Target, a DUF305 domain-containing protein from Pseudomonadota: MMKIQSLALILALSALPASAQAQGMHGGHSGHSTPAQTTQRVDTPATQAYRQANEAMHRNMDIVFSGDPDVDFVRGMIPHHQGAIDMANVALQHGKDEQVRKWATDVIREQEREIAEMRDWLKKKGVE

Starting minibinder, 67 residues: MSKGEREAEIFLMYVEKLKEAVEKGDMKMLEKAEKDFRKVAKGFDNPKYLKKFLGIVATSREKIEAQ

Here is the predicted structure of the unmutated complex.
């Protein structure tokens, strides 16, 4: 009963009018961009997964800078590598080409190794 | 080899099992790979590998069912 009717439907209806219809009347998009301005025209499950991986990587790379350029490089490169691994997994799930599968596999192996090395380096410097 | 590297190698090994199941159209092979990976992944530190694997299982199942 709770799964279907009360909260999800009410929230979906509220979201639809606010985003699709009522927002146009006030010119107040609440100050954020509409999805259409940033949306790619191709919208498949794979494209959605790549967008999600990219968005997560962008958010996770927004680190607090220490001012030490070596530490900041390493701290930023760990989430960058995780994003590449996420994209490689999208390719393994949705892709068909054997060469692309090989590159994706190599990315996962290589970048997990580099993440481990970079985390160890941060640990040894006491700046994890 | 770090734990993260070990987890990635196990993941990739099981992804190859899913690819083989699709190539053979073998749903039992796919289901065994999923069951076995779920057991091994309980020990993983990185929960994303189980989630990613199950996504590939779902896509692989669709490919087998379409054959």
């Amino acid at each position: 009963m709770m799964k279907i009717q009360s909260l999800a439907l009410i929230l979906a209806l509220s979201a639809l009018p606010a985003s699709a219809q009522a927002q146009g009347m006030h010119g107040g998009h609440s100050g954020h961009s509409t999805p259409a301005q940033t949306t790619q025209r191709v919208d498949t499950p794979a494209t959605q997964a790549y967008r999600q991986a990219n968005e997560a990587m962008h958010r996770n790379m927004d680190i607090v800078f220490s001012g030490d350029p070596d530490v900041d490089f390493v701290r930023g490169m760990i989430p960058h590598h995780q994003g590449a691994i996420d994209m490689a997994n999208v390719a393994l799930q949705h892709g068909k080409d054997e060469q692309v599968r090989k590159w994706a596999t190599d990315v996962i192996r290589e970048q997990e190794r580099e993440i481990a090395e970079m985390r160890d380096w941060l640990k040894k410097k006491g700046v994890e | 080899m770090s734990k993260g590297e070990r987890e990635a190698e196990i993941f990739l090994m099981y992804v190859e099992k899913l690819k083989e199941a699709v190539e053979k159209g073998d749903m039992k092979m796919l289901e065994k790979a999923e069951k076995d990976f779920r057991k091994v992944a309980k020990g993983f530190d990185n929960p994303k590998y189980l989630k990613k694997f199950l996504g590939i299982v779902a896509t692989s199942r669709e490919k087998i069912e379409a054959q």

The site was a largely helical surface of the target. It offered hydrophobic side chains (Ile85, Leu92, Ile108) among polar ones (Asn89, Gln93, Thr105), acids (Asp86, Glu98, Glu112) and arginines (Arg101, Arg109, Arg113). The binder met it with its first and third helices. All structures and binding effects here are a prediction model's estimates, not measurements.

Each variant was compared with the parent sequence, meaning the best design up to that point.

## Variant 1: positions 4 and 52

The predicted consequence of proline in place of Gly4 and tryptophan in place of Lys52 was greatly strengthened binding. In the binder's third helix, Lys52 had formed a salt bridge with target Asp86 and touched Asn89. Tryptophan gave up the charge but lay against both residues and Ile85, plausibly burying more surface. Pro4, in the first helix, only grazed the target.

The pose shifted, and binder Glu23 no longer sat near the like-charged target Glu98. Neither mutation could be credited alone, and both entered the parent sequence.

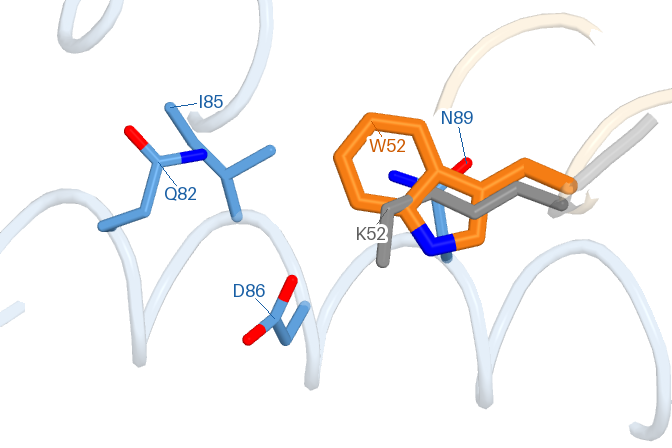
Tryptophan (orange) in place of binder Lys52 (gray), with target Gln82, Ile85, Asp86 and Asn89 (blue). Throughout, dashed lines are the polar contacts of just the one model drawn; the discussion ignores those that don't recur across predictions.

## Variant 2: position 12

With threonine in place of Leu12, the binder's predicted hold loosened sharply. From the first helix, leucine had nestled against target Thr105, Ile108 and Arg109. The variant could not be docked with confidence, perhaps because the shorter, more polar threonine left that patch unfilled. Leu12 stayed.

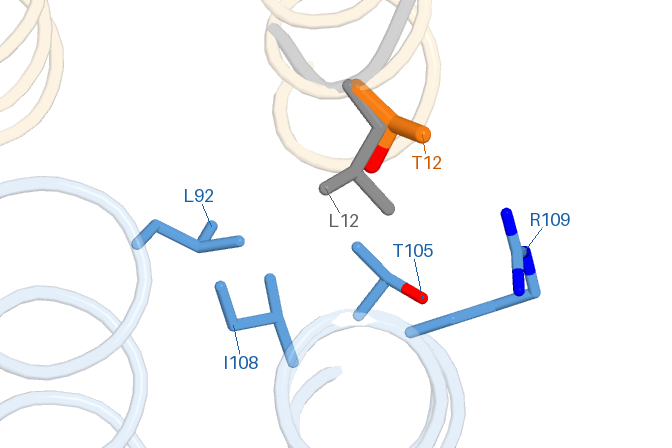
Threonine in place of Leu12, overlaid on the parent pose, with target Leu92, Thr105, Ile108 and Arg109.

## Variant 3: position 52

According to the model, tyrosine in place of Trp52 likely enhanced binding. The pose shifted again, with the new ring still covering target Ile85, Asp86 and Asn89 and adding a hydrogen bond to Asp86. Tyrosine seemed to suit this mixed surface by pairing a flat face with a polar tip. It was carried forward.

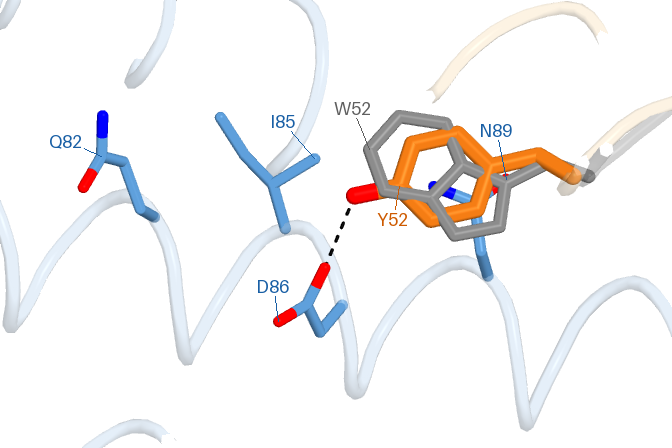
Tyrosine in place of Trp52, with target Gln82, Ile85, Asp86 and Asn89.

## Variant 4: position 9

When phenylalanine was introduced in place of Glu9, the predicted complex was far weaker. This first-helix glutamate had rested against target Arg109 and formed a salt bridge with it. No reliable pose emerged for the variant, suggesting that a neutral ring was a poor substitute for the charge pairing. Glu9 was retained.

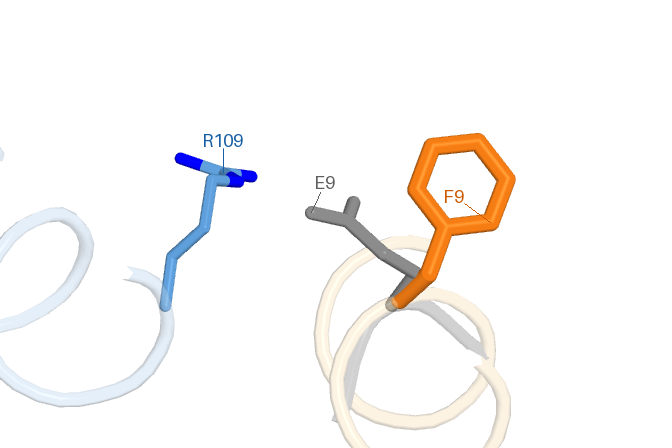
Phenylalanine in place of Glu9, overlaid on the parent pose, with target Arg109.

## Variant 5: positions 5 and 16

Valine in place of Glu5, with alanine in place of Glu16, amounted to a large downgrade in predicted binding. Both acids had faced target arginines from the first helix, Glu5 touching Arg113 and Glu16 forming a salt bridge with Arg101. The model could not place the variant confidently. Lost charge complementarity was a plausible cause, though each mutation's share was unknown. Neither was kept.

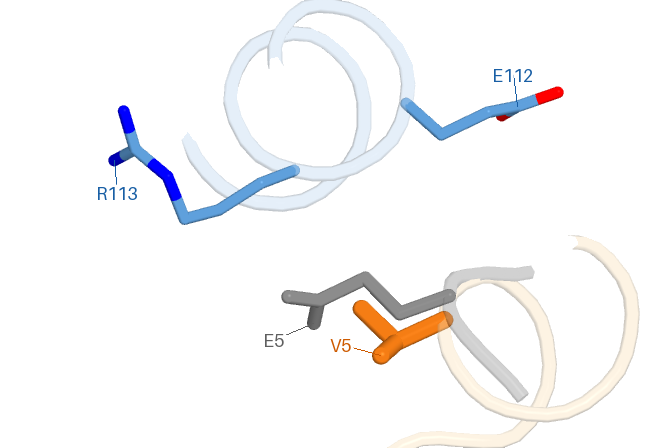
Valine in place of Glu5, overlaid on the parent pose, with target Glu112 and Arg113.

## Variant 6: position 12

The variant with glutamine in place of Leu12 was predicted to bind much worse. Glutamine hydrogen-bonded to target Thr105 and Arg109 but lost leucine's contact with Ile108, and binder Glu9 lost its salt bridge to Arg109. New hydrogen bonds apparently did not repay the lost hydrophobic fit, since polar groups must shed water to form them. The parent sequence kept leucine.

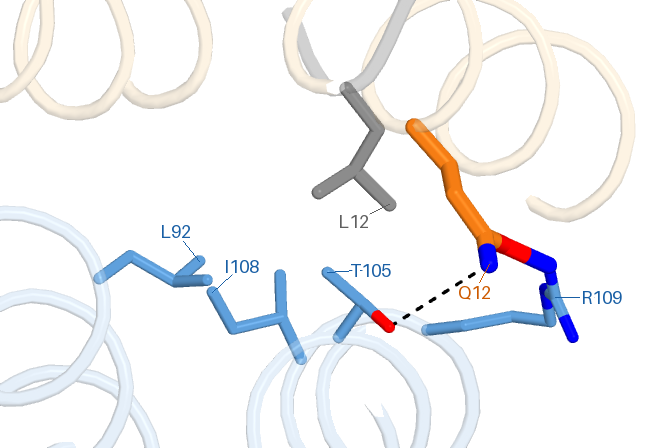
Glutamine in place of Leu12, with target Leu92, Thr105, Ile108 and Arg109.

## Variant 7: positions 15 and 16

Tryptophan in place of Val15 and phenylalanine in place of Glu16 resulted in severely weakened predicted binding. In the first helix, Val15 had only brushed target Arg101, while Glu16 had paired with its charge. The variant had no trustworthy pose, so crowding by the rings and loss of the salt bridge both remained possible explanations. The pair was discarded.

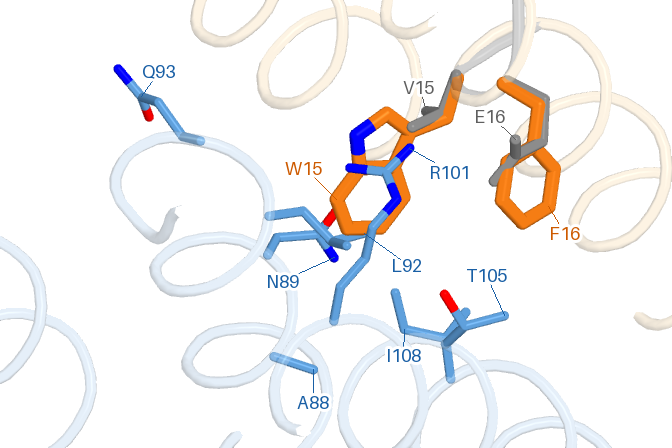
Tryptophan and phenylalanine in place of Val15 and Glu16, overlaid on the parent pose, with nearby target residues including Leu92, Arg101 and Thr105.

## Variant 8: positions 11 and 29

With histidine in place of Phe11 and alanine in place of Met29, the modelled hold on the target tightened. Phe11, in the first helix, had simply leaned on target Asn89, whereas histidine hydrogen-bonded to it, a natural match for an amide. Binder position 29, in the second helix, made no persistent target contact before or after. Histidine offered the more visible explanation, but an indirect effect of alanine could not be excluded. Both joined the parent sequence.

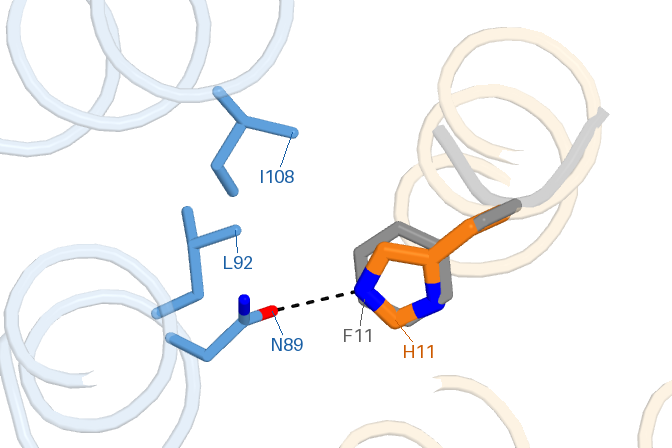
Histidine in place of Phe11, with target Asn89, Leu92 and Ile108.

## Variant 9: position 19

By the model's account, tryptophan in place of Lys19 likely had little effect on binding. This first-helix lysine had formed a salt bridge with target Glu98 and lain along Arg101. Tryptophan lost the bridge but kept the Arg101 contact, reached target Leu92 and hydrogen-bonded to its backbone. Gains and losses seemed to cancel, and Lys19 remained.

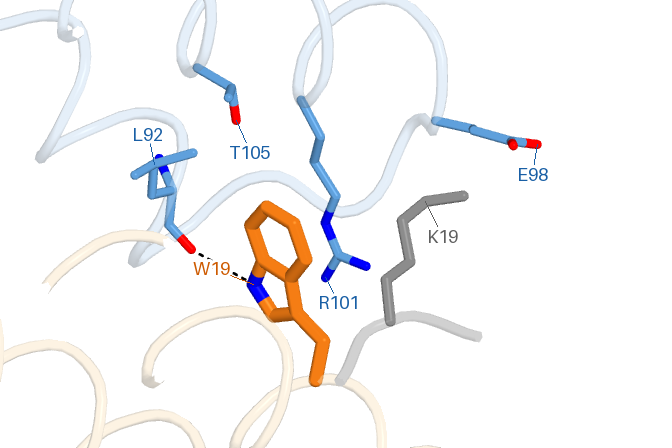
Tryptophan in place of Lys19, with target Leu92, Glu98, Arg101 and Thr105.

## Variant 10: position 49

When leucine was put in place of Tyr49, the computed complex was weaker. From the third helix, tyrosine had both pressed against target Glu112 and hydrogen-bonded to it. Leucine, shorter and without a hydroxyl, hardly reached that acid, which probably explained the decline. Tyr49 stayed.

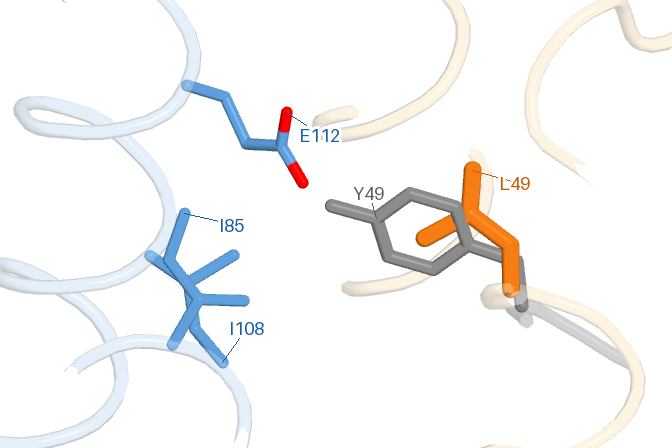
Leucine in place of Tyr49, with target Ile85, Ile108 and Glu112.

## Variant 11: positions 49 and 52

Asparagine in place of Tyr49, with tryptophan in place of Tyr52, was a downgrade to predicted binding. Asparagine made no lasting target contact, suggesting that polarity without reach was insufficient. Tryptophan still hydrogen-bonded to target Asp86, but touched Val90 instead of Ile85. Each tyrosine had already outperformed an alternative in a single-mutation comparison, so either change could have contributed. Both tyrosines were retained.

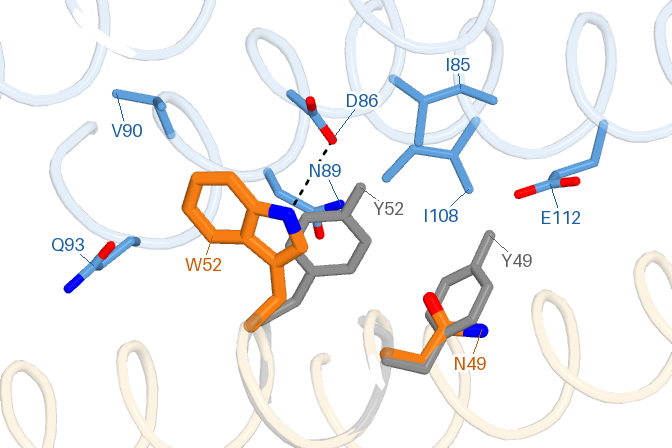
Asparagine and tryptophan in place of Tyr49 and Tyr52, with nearby target residues including Asp86, Asn89, Val90 and Glu112.

## Variant 12: positions 11 and 52

The variant with phenylalanine in place of both His11 and Tyr52 was expected to bind far worse. Phe11 lost the hydrogen bond to target Asn89 and only skimmed the surface. Phe52 kept tyrosine's packing but could not hydrogen-bond to target Asp86. The pose shifted, breaking the links from binder Lys48 to Asp86 and from binder Thr59 to target Gln93. The rings' polar atoms appeared to matter, at least jointly, and the parent sequence stood.

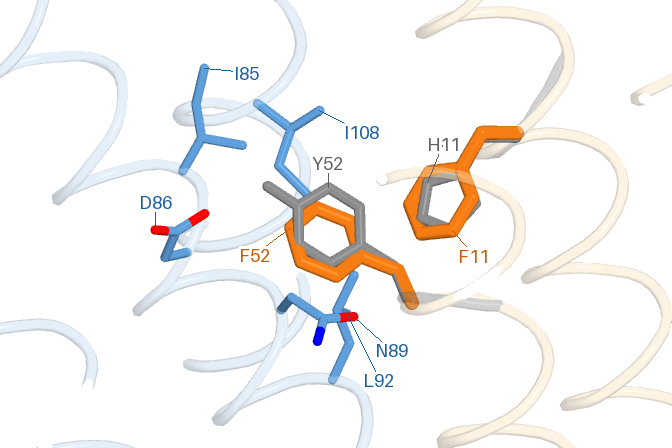
Phenylalanine in place of His11 and Tyr52, the parent overlaid on the new pose, with target Ile85, Asp86, Asn89, Leu92 and Ile108.

## Variant 13: positions 19 and 56

The computed consequence of glutamate in place of Lys19 and leucine in place of Ile56 was greatly weakened binding. Glu19 exchanged the salt bridge with target Glu98 for one with Arg101. Leu56, in the third helix, touched target Leu92 and Gln93 just as isoleucine had. These contacts did not explain so large a drop, and neither mutation was kept.

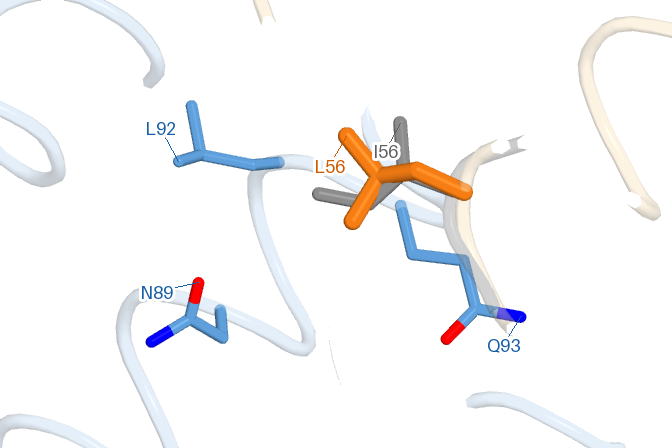
Leucine in place of Ile56, with target Asn89, Leu92 and Gln93.

## Variant 14: positions 5 and 8

With tryptophan in place of Glu5 and proline in place of Ala8, the predicted hold loosened markedly. Glu5 had by now formed a salt bridge with target Arg113, whereas tryptophan found no stable partner. Proline kept alanine's contact with target Glu112, but it lacks a backbone amide hydrogen and may have strained the first helix. Either change could have been responsible, and both were dropped.

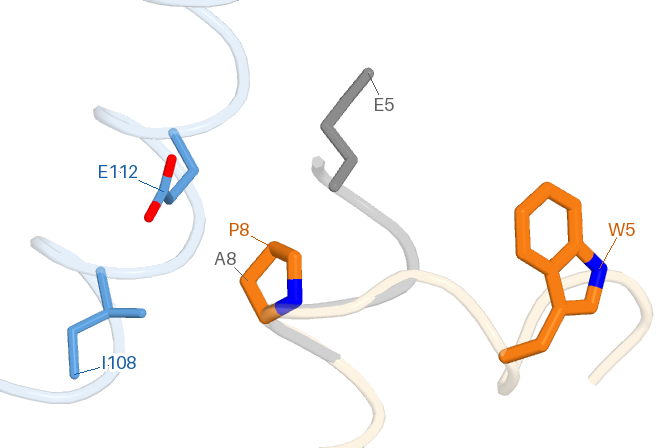
Tryptophan and proline in place of Glu5 and Ala8, the parent overlaid on the new pose, with target Ile108 and Glu112.

## Variant 15: positions 5 and 12

The model indicated that aspartate in place of Glu5 and phenylalanine in place of Leu12 likely diminished binding a great deal. Aspartate preserved the salt bridge to target Arg113 but not the packing against it. Phenylalanine kept target Thr105 and Ile108, and touched Leu92 instead of Arg109. Binder Ala8 and Glu9 lost their contacts, despite gains at binder Asn46 and Lys48. The larger ring may have displaced the first helix, though its effect was not isolated. The parent sequence was unchanged.

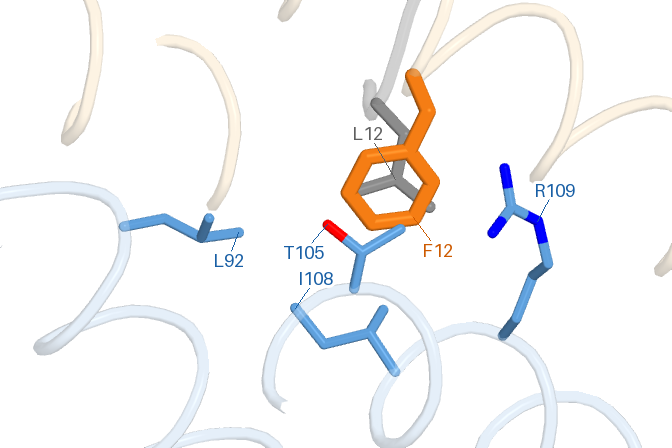
Phenylalanine in place of Leu12, with target Leu92, Thr105, Ile108 and Arg109.

## Variant 16: position 59

When leucine was introduced in place of Thr59, the modelled complex was weaker. This third-helix threonine had touched and hydrogen-bonded to target Gln93. Leucine lay against Gln93 and His94 but could not form that bond, and extra contact seemed a poor trade at this polar spot. Thr59 was kept.

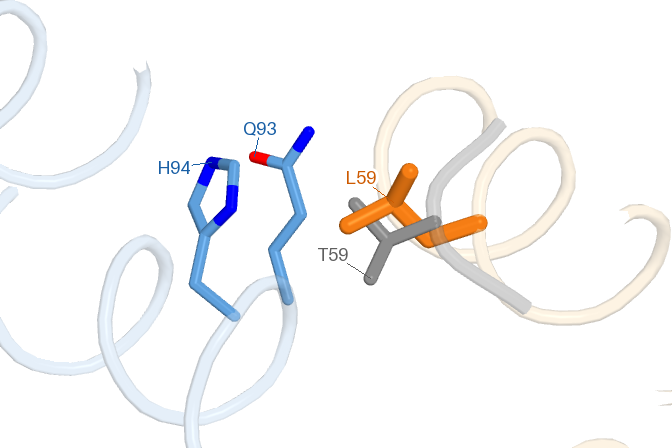
Leucine in place of Thr59, with target Gln93 and His94.

## Variant 17: positions 5 and 46

Lysine in place of Glu5, with arginine in place of Asn46, counted as a downgrade to predicted binding. Lysine still touched target Arg113 but forfeited the salt bridge. Asn46, in a binder loop, had scarcely met target Glu112. Arginine paired with that acid and hydrogen-bonded to target Gln82, but also approached the positive Arg119. The less favorable charge environment may have outweighed these gains, and neither mutation was adopted.

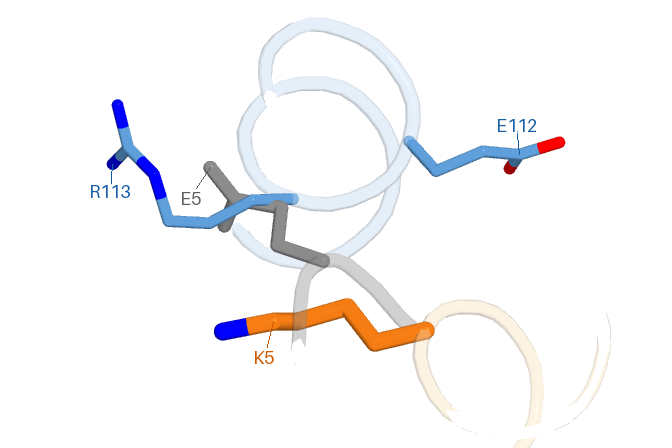
Lysine in place of Glu5, with target Glu112 and Arg113.

## The resulting design

The best design overall was variant 8: MSKPEREAEIHLMYVEKLKEAVEKGDMKALEKAEKDFRKVAKGFDNPKYLKYFLGIVATSREKIEAQ

It differed from the start by Pro4, His11, Ala29 and Tyr52. Its interface was modelled with confidence, and its predicted binding was far better than the starting design's.

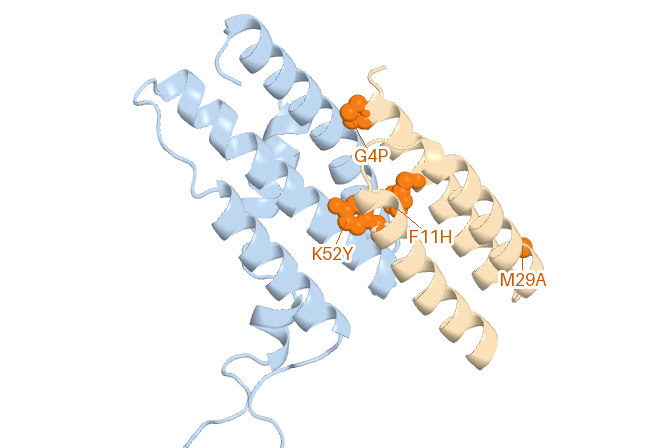
The final complex, with the target pale blue, the binder pale orange and the side chains that differ from the start as orange spheres.

## What the predictions favored

On the binder's first helix, the predictions favored leucine at position 12 against target Thr105, Ile108 and Arg109, and glutamates at 5 and 9 facing target Arg113 and Arg109. Histidine at 11, gained alongside Ala29, supplied a partner for target Asn89. Position 19 accepted either lysine or tryptophan.

On the third helix, they favored side chains that both packed and hydrogen-bonded: Tyr49 with target Glu112, Tyr52 with target Asp86, and Thr59 with target Gln93. Binder Lys48 also paired with Asp86, and Ile56 covered target Leu92.

The predictions argued against polar residues at binder position 12, shorter side chains at 49, and purely hydrophobic replacements at 9 or 59. With less certainty, because the mutations came in pairs, they also disfavored removing the acids at 5 and 16, proline at 8, and phenylalanine at 11, 12 or 52. Overall, they favored a well-fitted hydrophobic contact surrounded by side chains matched to the target's charges and amides.